Designing a minibinder against a bacterial purine NTP pyrophosphatase

The surface that the binder covers on this target, a bacterial non-canonical purine NTP pyrophosphatase, is made of loops and helical segments, with aromatic side chains set among polar ones. The binder, a chain of 64 residues, meets it with beta strands and their connecting loops.

Target sequence: MIKLIFVTGNQKKLEQAKQALSDYDIQLTNQKIETPEIQETDVKKIAEFSAKYAANAINKPVVVTDAGYYINALNGFPGPFIKFVNQWFKPEDLLRLMSGVTDRSVSSSVCVAYCEPNKEPVSFISDNQGILAEAPQGEGPTIDQLYIPNGYNSPIGTLDENERLTLWNMDCWKQLADYLTKQNSPALNNGV

Starting binder: RRRLRLSPDLVFEYDDDKNEMTFAIRNQQTGRIYIIIFGGNRLTIIVIDDDDDVVVVVTTDVRR

Predicted complex (target, then binder):
Amino acid sequence: MIKLIFVTGNQKKLEQAKQALSDYDIQLTNQKIETPEIQETDVKKIAEFSAKYAANAINKPVVVTDAGYYINALNGFPGPFIKFVNQWFKPEDLLRLMSGVTDRSVSSSVCVAYCEPNKEPVSFISDNQGILAEAPQGEGPTIDQLYIPNGYNSPIGTLDENERLTLWNMDCWKQLADYLTKQNSPALNNGV
Amino acid sequence: RRRLRLSPDLVFEYDDDKNEMTFAIRNQQTGRIYIIIFGGNRLTIIVIDDDDDVVVVVTTDVRR
């Protein structure tokens, strides 16, 4: 049994992670910790910093995630600044930036970072592709009303709970689980 | 003041004195430049076209 603390206050993230890890002998619990906001654009660097900080603060192994949306026509805006867009933009404000634009492609990246106390983090990244809708639909934060993942015909704000649990590429969590399972093989590491 | 350049056409700046964040975004297809400023419970979007000095300011109060 591998025990991990997912440093998050987001219950949807926790549920998604638990489902992705359901086939592994991993107990995932959550804890909310204030981590410093760093001035960085790379979700990998942000997640690794947060994991290292939290691991040392709790003195236990942790995982954290960070995510970004990268709108191609806007040169990767908003990147990791998802919370700022969801808090400060109405859907119409984000659509205003896309006035006259035909390339509506958007990529999404999520990074899961693992760190033990006093060690360097490791991390894994999953990507999704989609488009920005021309009008908001559904409910939820601004980006949820506009982002249409590939394979869907409407924004994630219109999807039901079951669809939301399965739409994301969760390979980063499975790669982490594989990494942890191999690392915890005691037969190879007996000091002989 | 802290300035972070995300790409040649995307710049981020945070002003500690004003508690204010600014993005400068150039749309690749249209060439329009958007200056996005948020702080003090307000979002401001300034639109700059190449051929015009016309500035369109849209101000939105922050939702709570």

Every structure here is computed rather than measured, as is every verdict on whether a change strengthens, weakens or preserves binding. Mutations are always in the binder, and each variant is built on and compared with the incumbent, the best design so far.

Leu10 to Phe, together with Gly39 to Arg, ranks better than the starting design. Leu10, in a loop, touches target Asn75 and Phe77; the phenylalanine keeps both and extends to Gly76, Pro78 and Phe81. A broad ring plausibly suits this glycine, proline and aromatic patch, whereas the new arginine in strand 3 finds no lasting partner. Both mutations enter the incumbent.

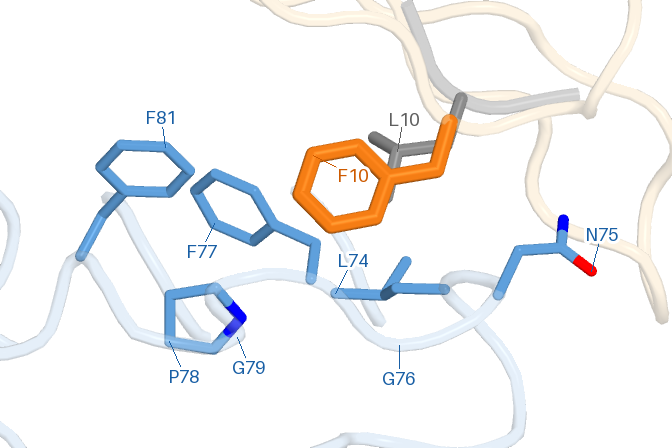
Leu10 to Phe beside target Asn75, Phe77, Pro78 and Phe81, with the old side chain gray, the new one orange and target residues blue. The close-ups each come from a single predicted structure, whose polar contacts are dashed; the description keeps to bonds found in a majority of the models.

Phe38 to Leu with Arg42 to Lys is predicted to be harmless. In strand 3, leucine rests on target Trp88 as phenylalanine did, suggesting that this contact needs no ring. The lysine in strand 4 only grazes the same tryptophan. The incumbent stays.

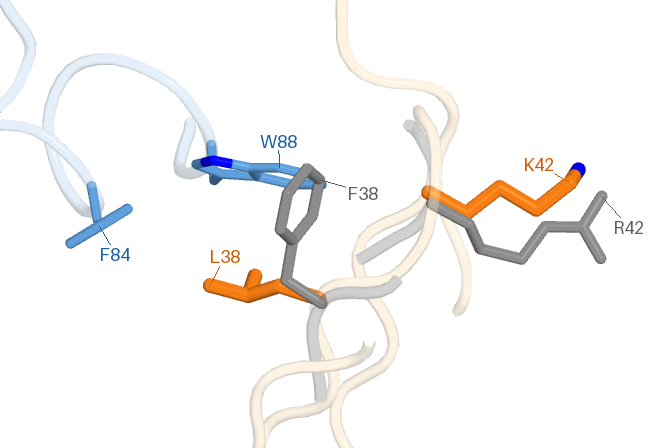
Phe38 to Leu and Arg42 to Lys, with target Phe84 and Trp88.

Phe12 to Met, Gln29 to Glu and Tyr34 to Phe give a predicted loss and are dropped. In strand 1, methionine keeps target Phe81 but loses Gln39. Removing the hydroxyl of Tyr34, in strand 3, removes its hydrogen bond to the backbone of target Arg96. The glutamate preserves the loop contacts of Gln29, so the visible damage lies with the other two, although the added charge could also matter.

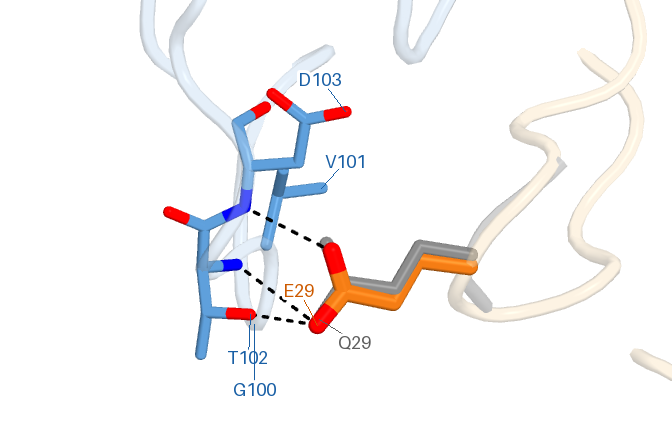
Gln29 to Glu near target Val101, Thr102 and Asp103.

The variant with Phe23 to Met, Gln29 to Arg and Leu43 to Phe ranks far worse, and no reliable bound structure emerges. In the incumbent, which stays, Phe23 in strand 2 lies against target Phe77 and Phe81, Gln29 hydrogen-bonds to target Thr102 and Asp103, and Leu43 in strand 4 touches target Phe89. Disturbing any of these could be responsible.

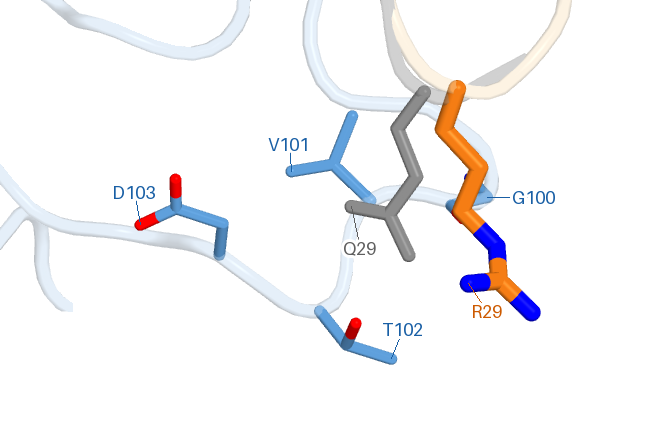
Gln29 to Arg, with the target loop from Gly100 to Asp103.

Gln29 to Gly and Ile45 to Tyr bring a large predicted loss and are set aside. With no side chain, Gly29 gives up the packing and hydrogen bonds along target Val101 to Asp103. Tyr45, in strand 4, turns a glancing contact with target Arg96 into packing and a hydrogen bond, but the bond from binder Tyr34 to that residue's backbone disappears. A new contact need not repay those that are lost.

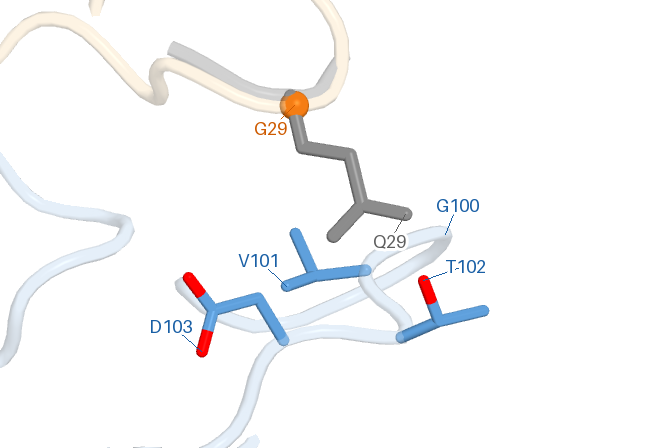
Gln29 to Gly beside target Gly100, Val101, Thr102 and Asp103.

Arg26 to Pro with Val58 to Glu ranks about level, leaving the incumbent in place. Position 26, in strand 2, bonds to target Asn75 through its backbone, and proline retains that bond. Glu58, in strand 5, loses the valine's packing on target Arg96 and forms no steady salt bridge, despite the opposite charges.

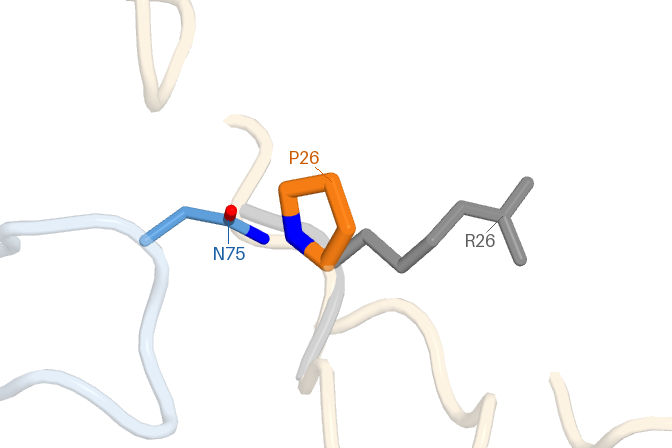
Arg26 to Pro next to target Asn75.

Phe10 to Tyr, Asn27 to Ser and Gly40 to Met are together predicted to be harmless, but are not adopted. Tyrosine covers much the same patch and adds a hydrogen bond to the backbone of target Pro78. Ser27, in strand 2, loses the asparagine's packing on target Leu74 and its bond to the Leu97 backbone, while the methionine, in a loop, makes no stable contact. These effects may cancel, or may each be small.

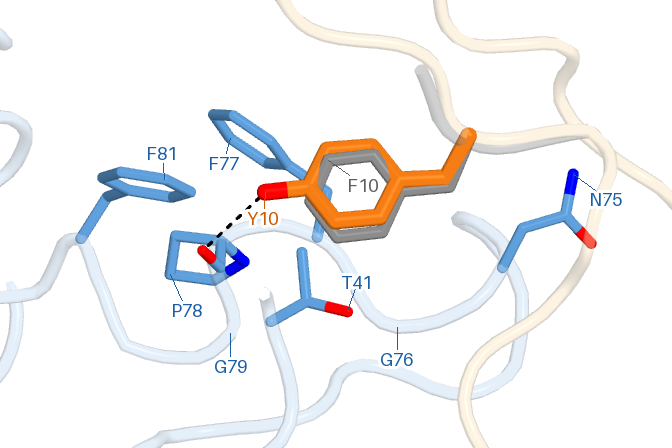
Phe10 to Tyr among target Thr41, Phe77, Pro78 and Phe81.

For Phe10 to Glu, Gln28 to Arg and Ile45 to Asn, the predicted loss is large, and the complex cannot be modelled with confidence. Glutamate would bring a charge to the nonpolar patch around target Phe77, and arginine replaces a loop residue bonded to the backbones of target Asn72 and Ala73. Asparagine also makes strand 4 more polar. None is kept.

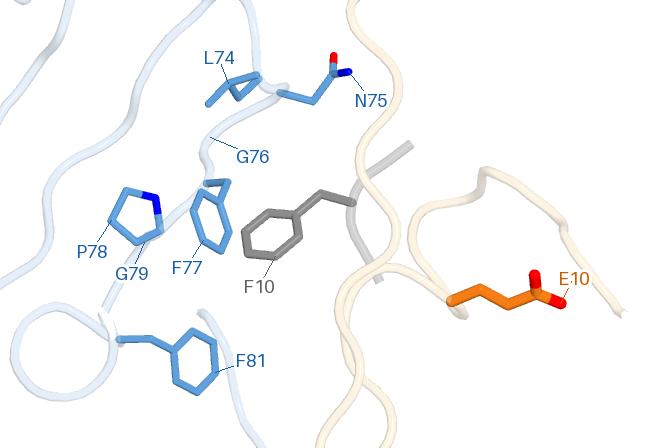
Phe10 to Glu laid onto the incumbent's pose, with target Phe77, Pro78 and Phe81.

Phe12 to Val, Tyr14 to Leu, Asn27 to Leu and Phe38 to Tyr rank worse and are discarded. Val12 no longer reaches target Gln39, though Leu14 in the same strand now does. Tyr38 adds target Phe84 to its Trp88 contact. Leu27 keeps target Leu74 without the bond to Leu97, and neighbouring binder Gln28 comes away from target Ala73. The cost cannot be assigned to one mutation.

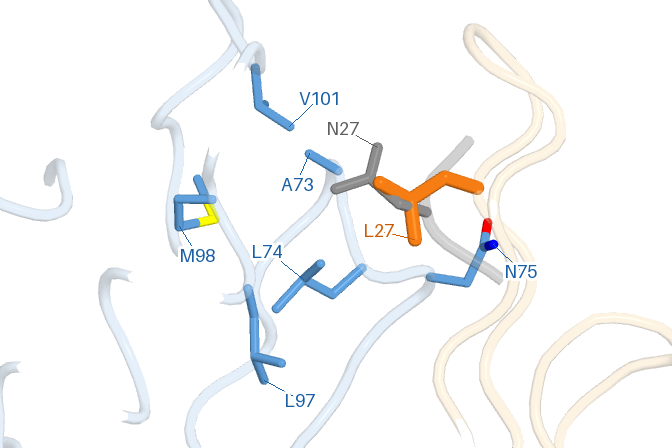
Asn27 to Leu with target Ala73, Leu74 and Leu97.

Phe12 to Ser, Tyr34 to Glu and Phe38 to Tyr are predicted to be harmful, so the incumbent holds. Ser12 keeps target Phe81 but not Gln39, Glu34 keeps target Leu97 but not the bond to Arg96, and Tyr38 stays on target Trp88. The same contacts went missing with Met12 and Phe34, which points to the reach of the original phenylalanine and tyrosine.

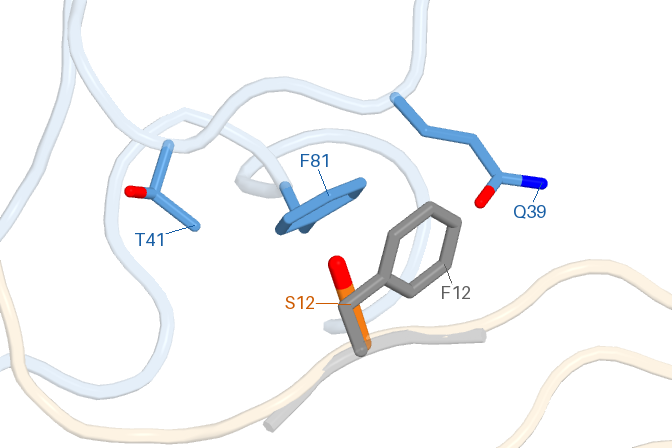
Phe12 to Ser near target Gln39, Thr41 and Phe81.

Ile36 to Val, Val56 to Asp and Thr60 to Ser yield a predicted gain, and all pass into the incumbent. In strand 3, the shorter valine keeps target Phe89 while leaving Phe77 and Leu97. In strand 5, Asp56 has no steady contact and Ser60 only brushes target Asp93. These contacts do not explain the gain. The sheet may settle more closely, since binder Phe10 now forms a backbone hydrogen bond with target Asn75 and binder Phe12 reaches target Thr41.

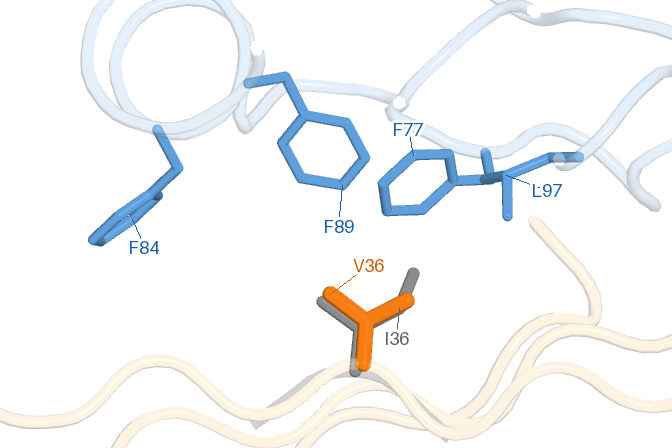
Ile36 to Val among target Phe77, Phe84, Phe89 and Leu97.

With Arg2 to Gln, Gln29 to Asn and Leu43 to Gly, the design ranks far worse and is rejected. Position 2, in a loop, has no regular partner either way. Asparagine, one methylene shorter than glutamine, touches target Val101 but loses the hydrogen bonds to Thr102 and Asp103. Gly43 surrenders the leucine's packing on target Phe89 and Asp93. Both shortenings plausibly contribute.

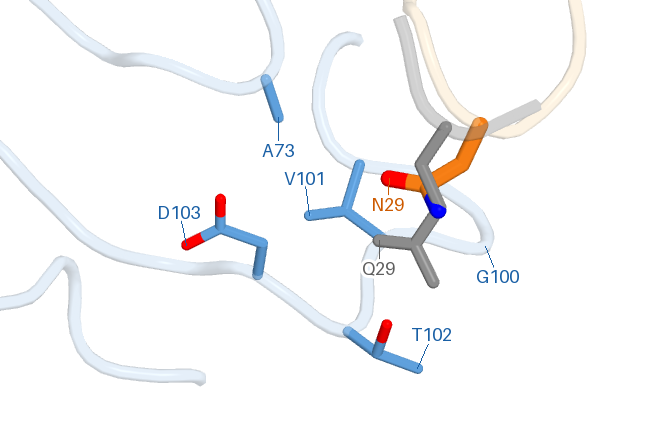
Gln29 to Asn with target Val101, Thr102 and Asp103.

Phe23 to His and Val36 to Ile are predicted to be very harmful, and neither is retained. Histidine holds target Phe77 but loses Phe81, while Ile36 touches target Phe89 as valine did. Binder Phe12 also slips off target Gln39 and Thr41. Because isoleucine was present in earlier incumbents, the likelier cause is the smaller, more polar ring at a site lined with phenylalanines.

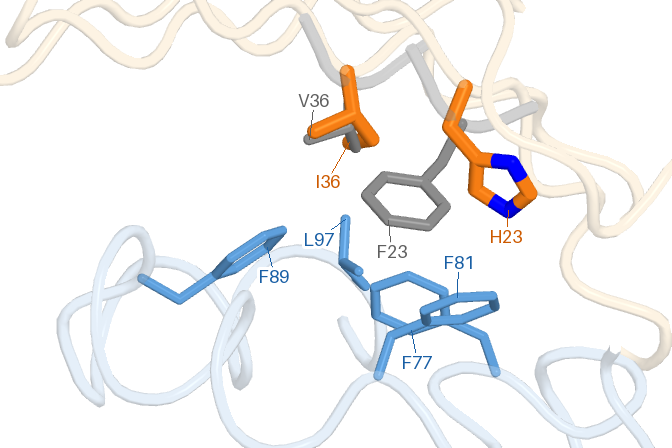
Phe23 to His and Val36 to Ile, with target Phe77, Phe81, Phe89 and Leu97.

Phe23 to Leu, Gln28 to Arg, Val36 to Lys and Ile45 to Gln produce a large predicted loss, with no dependable placement of the binder. The variant removes the ring facing target Phe77 and Phe81, alters the loop at target Ala73, and puts charged or polar groups where Val36 and Ile45 met target Phe89 and Leu97. Each is a plausible liability, and the incumbent is unchanged.

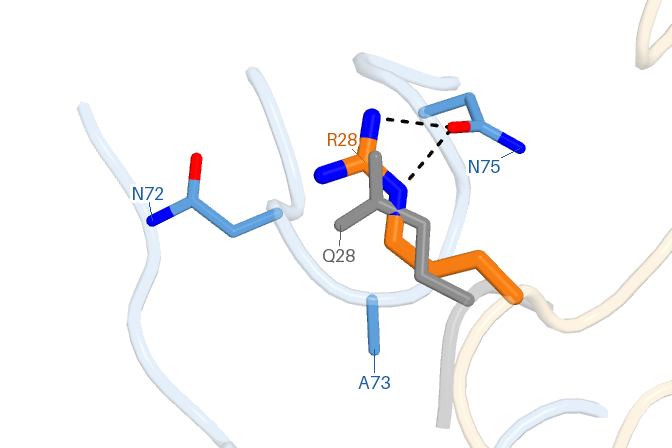
Gln28 to Arg beside target Asn72, Ala73 and Asn75.

Leu4 to Trp, Gln29 to Asn and Tyr34 to Thr rank far worse and are not kept. The bound arrangement is too uncertain to read contacts from. Leu4, in a loop, scarcely meets the target, so suspicion falls on the shortened side chains that previously bonded to target Thr102, Asp103 and Arg96.

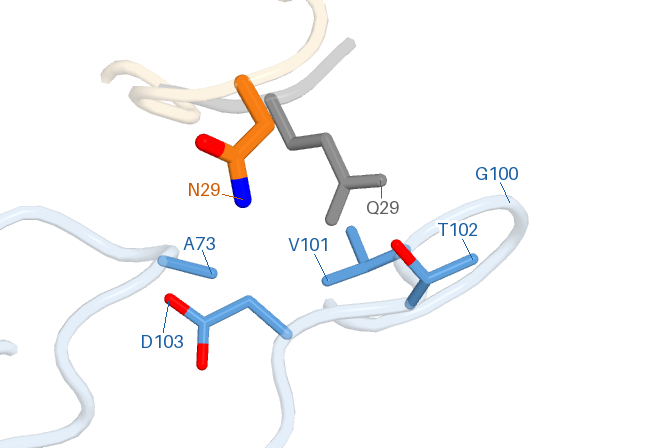
Gln29 to Asn alongside target Ala73 and the loop from Gly100 to Asp103.

Leu6 to Phe, Arg26 to Tyr and Ile45 to Gly amount to a predicted loss, and the incumbent remains. Phe6, in a loop, newly touches target Gln39, and Tyr26 packs against target Asn75 in place of the backbone bond. Gly45 loses the isoleucine's hold on target Asp93 and Leu97. The whole binder shifts, with its Phe12 moving from target Gln39 and Thr41 to Phe84, so the effects are hard to separate.

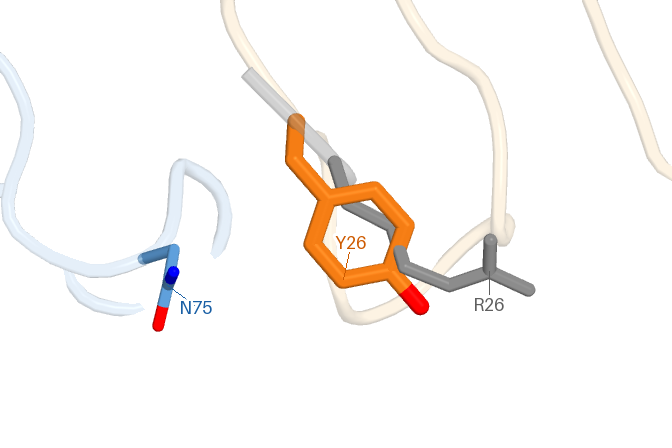
Arg26 to Tyr against target Asn75.

Leu6 to Val, Asp9 to Gly, Phe38 to Leu and Val62 to Ala are predicted to be helpful and form the new incumbent. Val6 stays clear of the target, and Gly9, in a loop, keeps the backbone bond to target Asn75. Leu38 touches target Phe84 as well as Trp88, and Ala62, in the tail, stays on Trp88, which binder Gly40 and Leu43 now also engage. Smaller neighbours may let the tryptophan nestle closer, but Leu38 brought no gain earlier, so the credit belongs to the combination.

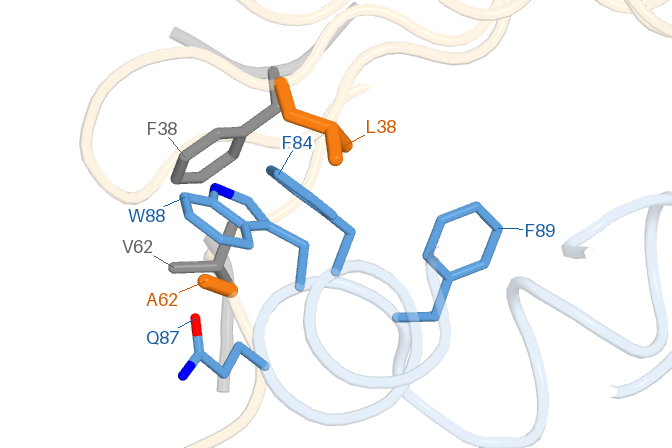
Phe38 to Leu and Val62 to Ala around target Phe84, Trp88 and Phe89.

Asn27 to Val with Arg63 to Pro ranks better, and both are carried forward. Val27 only skims target Leu74 and Leu97. In the tail, Arg63 hydrogen-bonded to target Gln87, Gly140 and Thr142; proline gives up those bonds and packs along target Gln87, Trp88, Phe89 and Lys90. Binder Gln28 and Gln29 also lose backbone bonds to target Ala73 and Asp103, respectively. A stiffer tail resting on nonpolar surface may outweigh these losses, though the contacts alone do not show it.

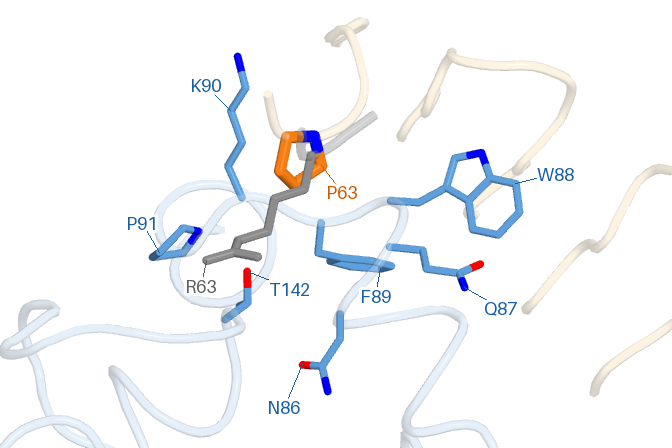
Arg63 to Pro with target Gln87, Trp88, Phe89 and Lys90.

This design is the overall best. It ranks far better than the start, and its interface is predicted with confidence.

Final binder: RRRLRVSPGFVFEYDDDKNEMTFAIRVQQTGRIYIVILRGNRLTIIVIDDDDDVVDVVTSDAPR

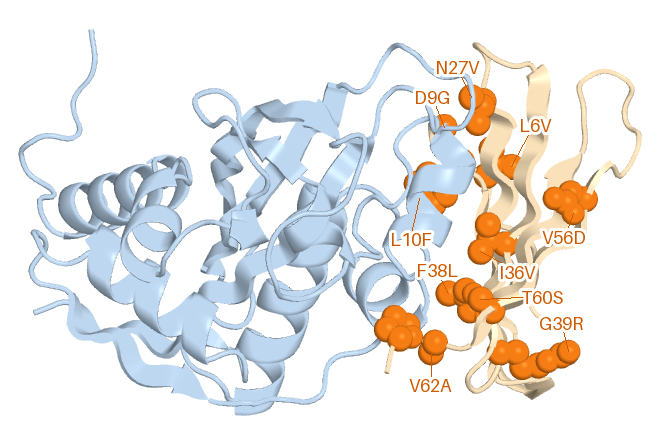
The whole final complex, with the target pale blue, the binder pale orange and side chains that differ from the start as orange spheres.

Because the mutations came in groups, what this target wants must be inferred from recurring patterns. The predictions favor aromatic rings around target Phe77 and Phe81: phenylalanine at binder positions 12 and 23, and phenylalanine or tyrosine at 10. They also favor two side chains that combine reach with hydrogen bonding, binder Gln29 to target Thr102 and binder Tyr34 to the backbone of target Arg96. Every variant replacing Phe12, Phe23, Gln29 or Tyr34 ranks worse.

Along target Phe84, Trp88, Phe89 and Leu97, the predictions favor nonaromatic, nonpolar binder residues: Val36, Leu38, Leu43, Ile45, Ala62 and Pro63. Target Asn75 is held through the binder's backbone, and positions 26 and 27 tolerate some variety. The changes to avoid, by these predictions, are charge at binder position 10 or 36, arginine at 28, a smaller or more polar residue at 12 or 23, a shorter side chain at 29 or 34, and glycine, aromatic or polar replacements for the aliphatic residues at 43 and 45.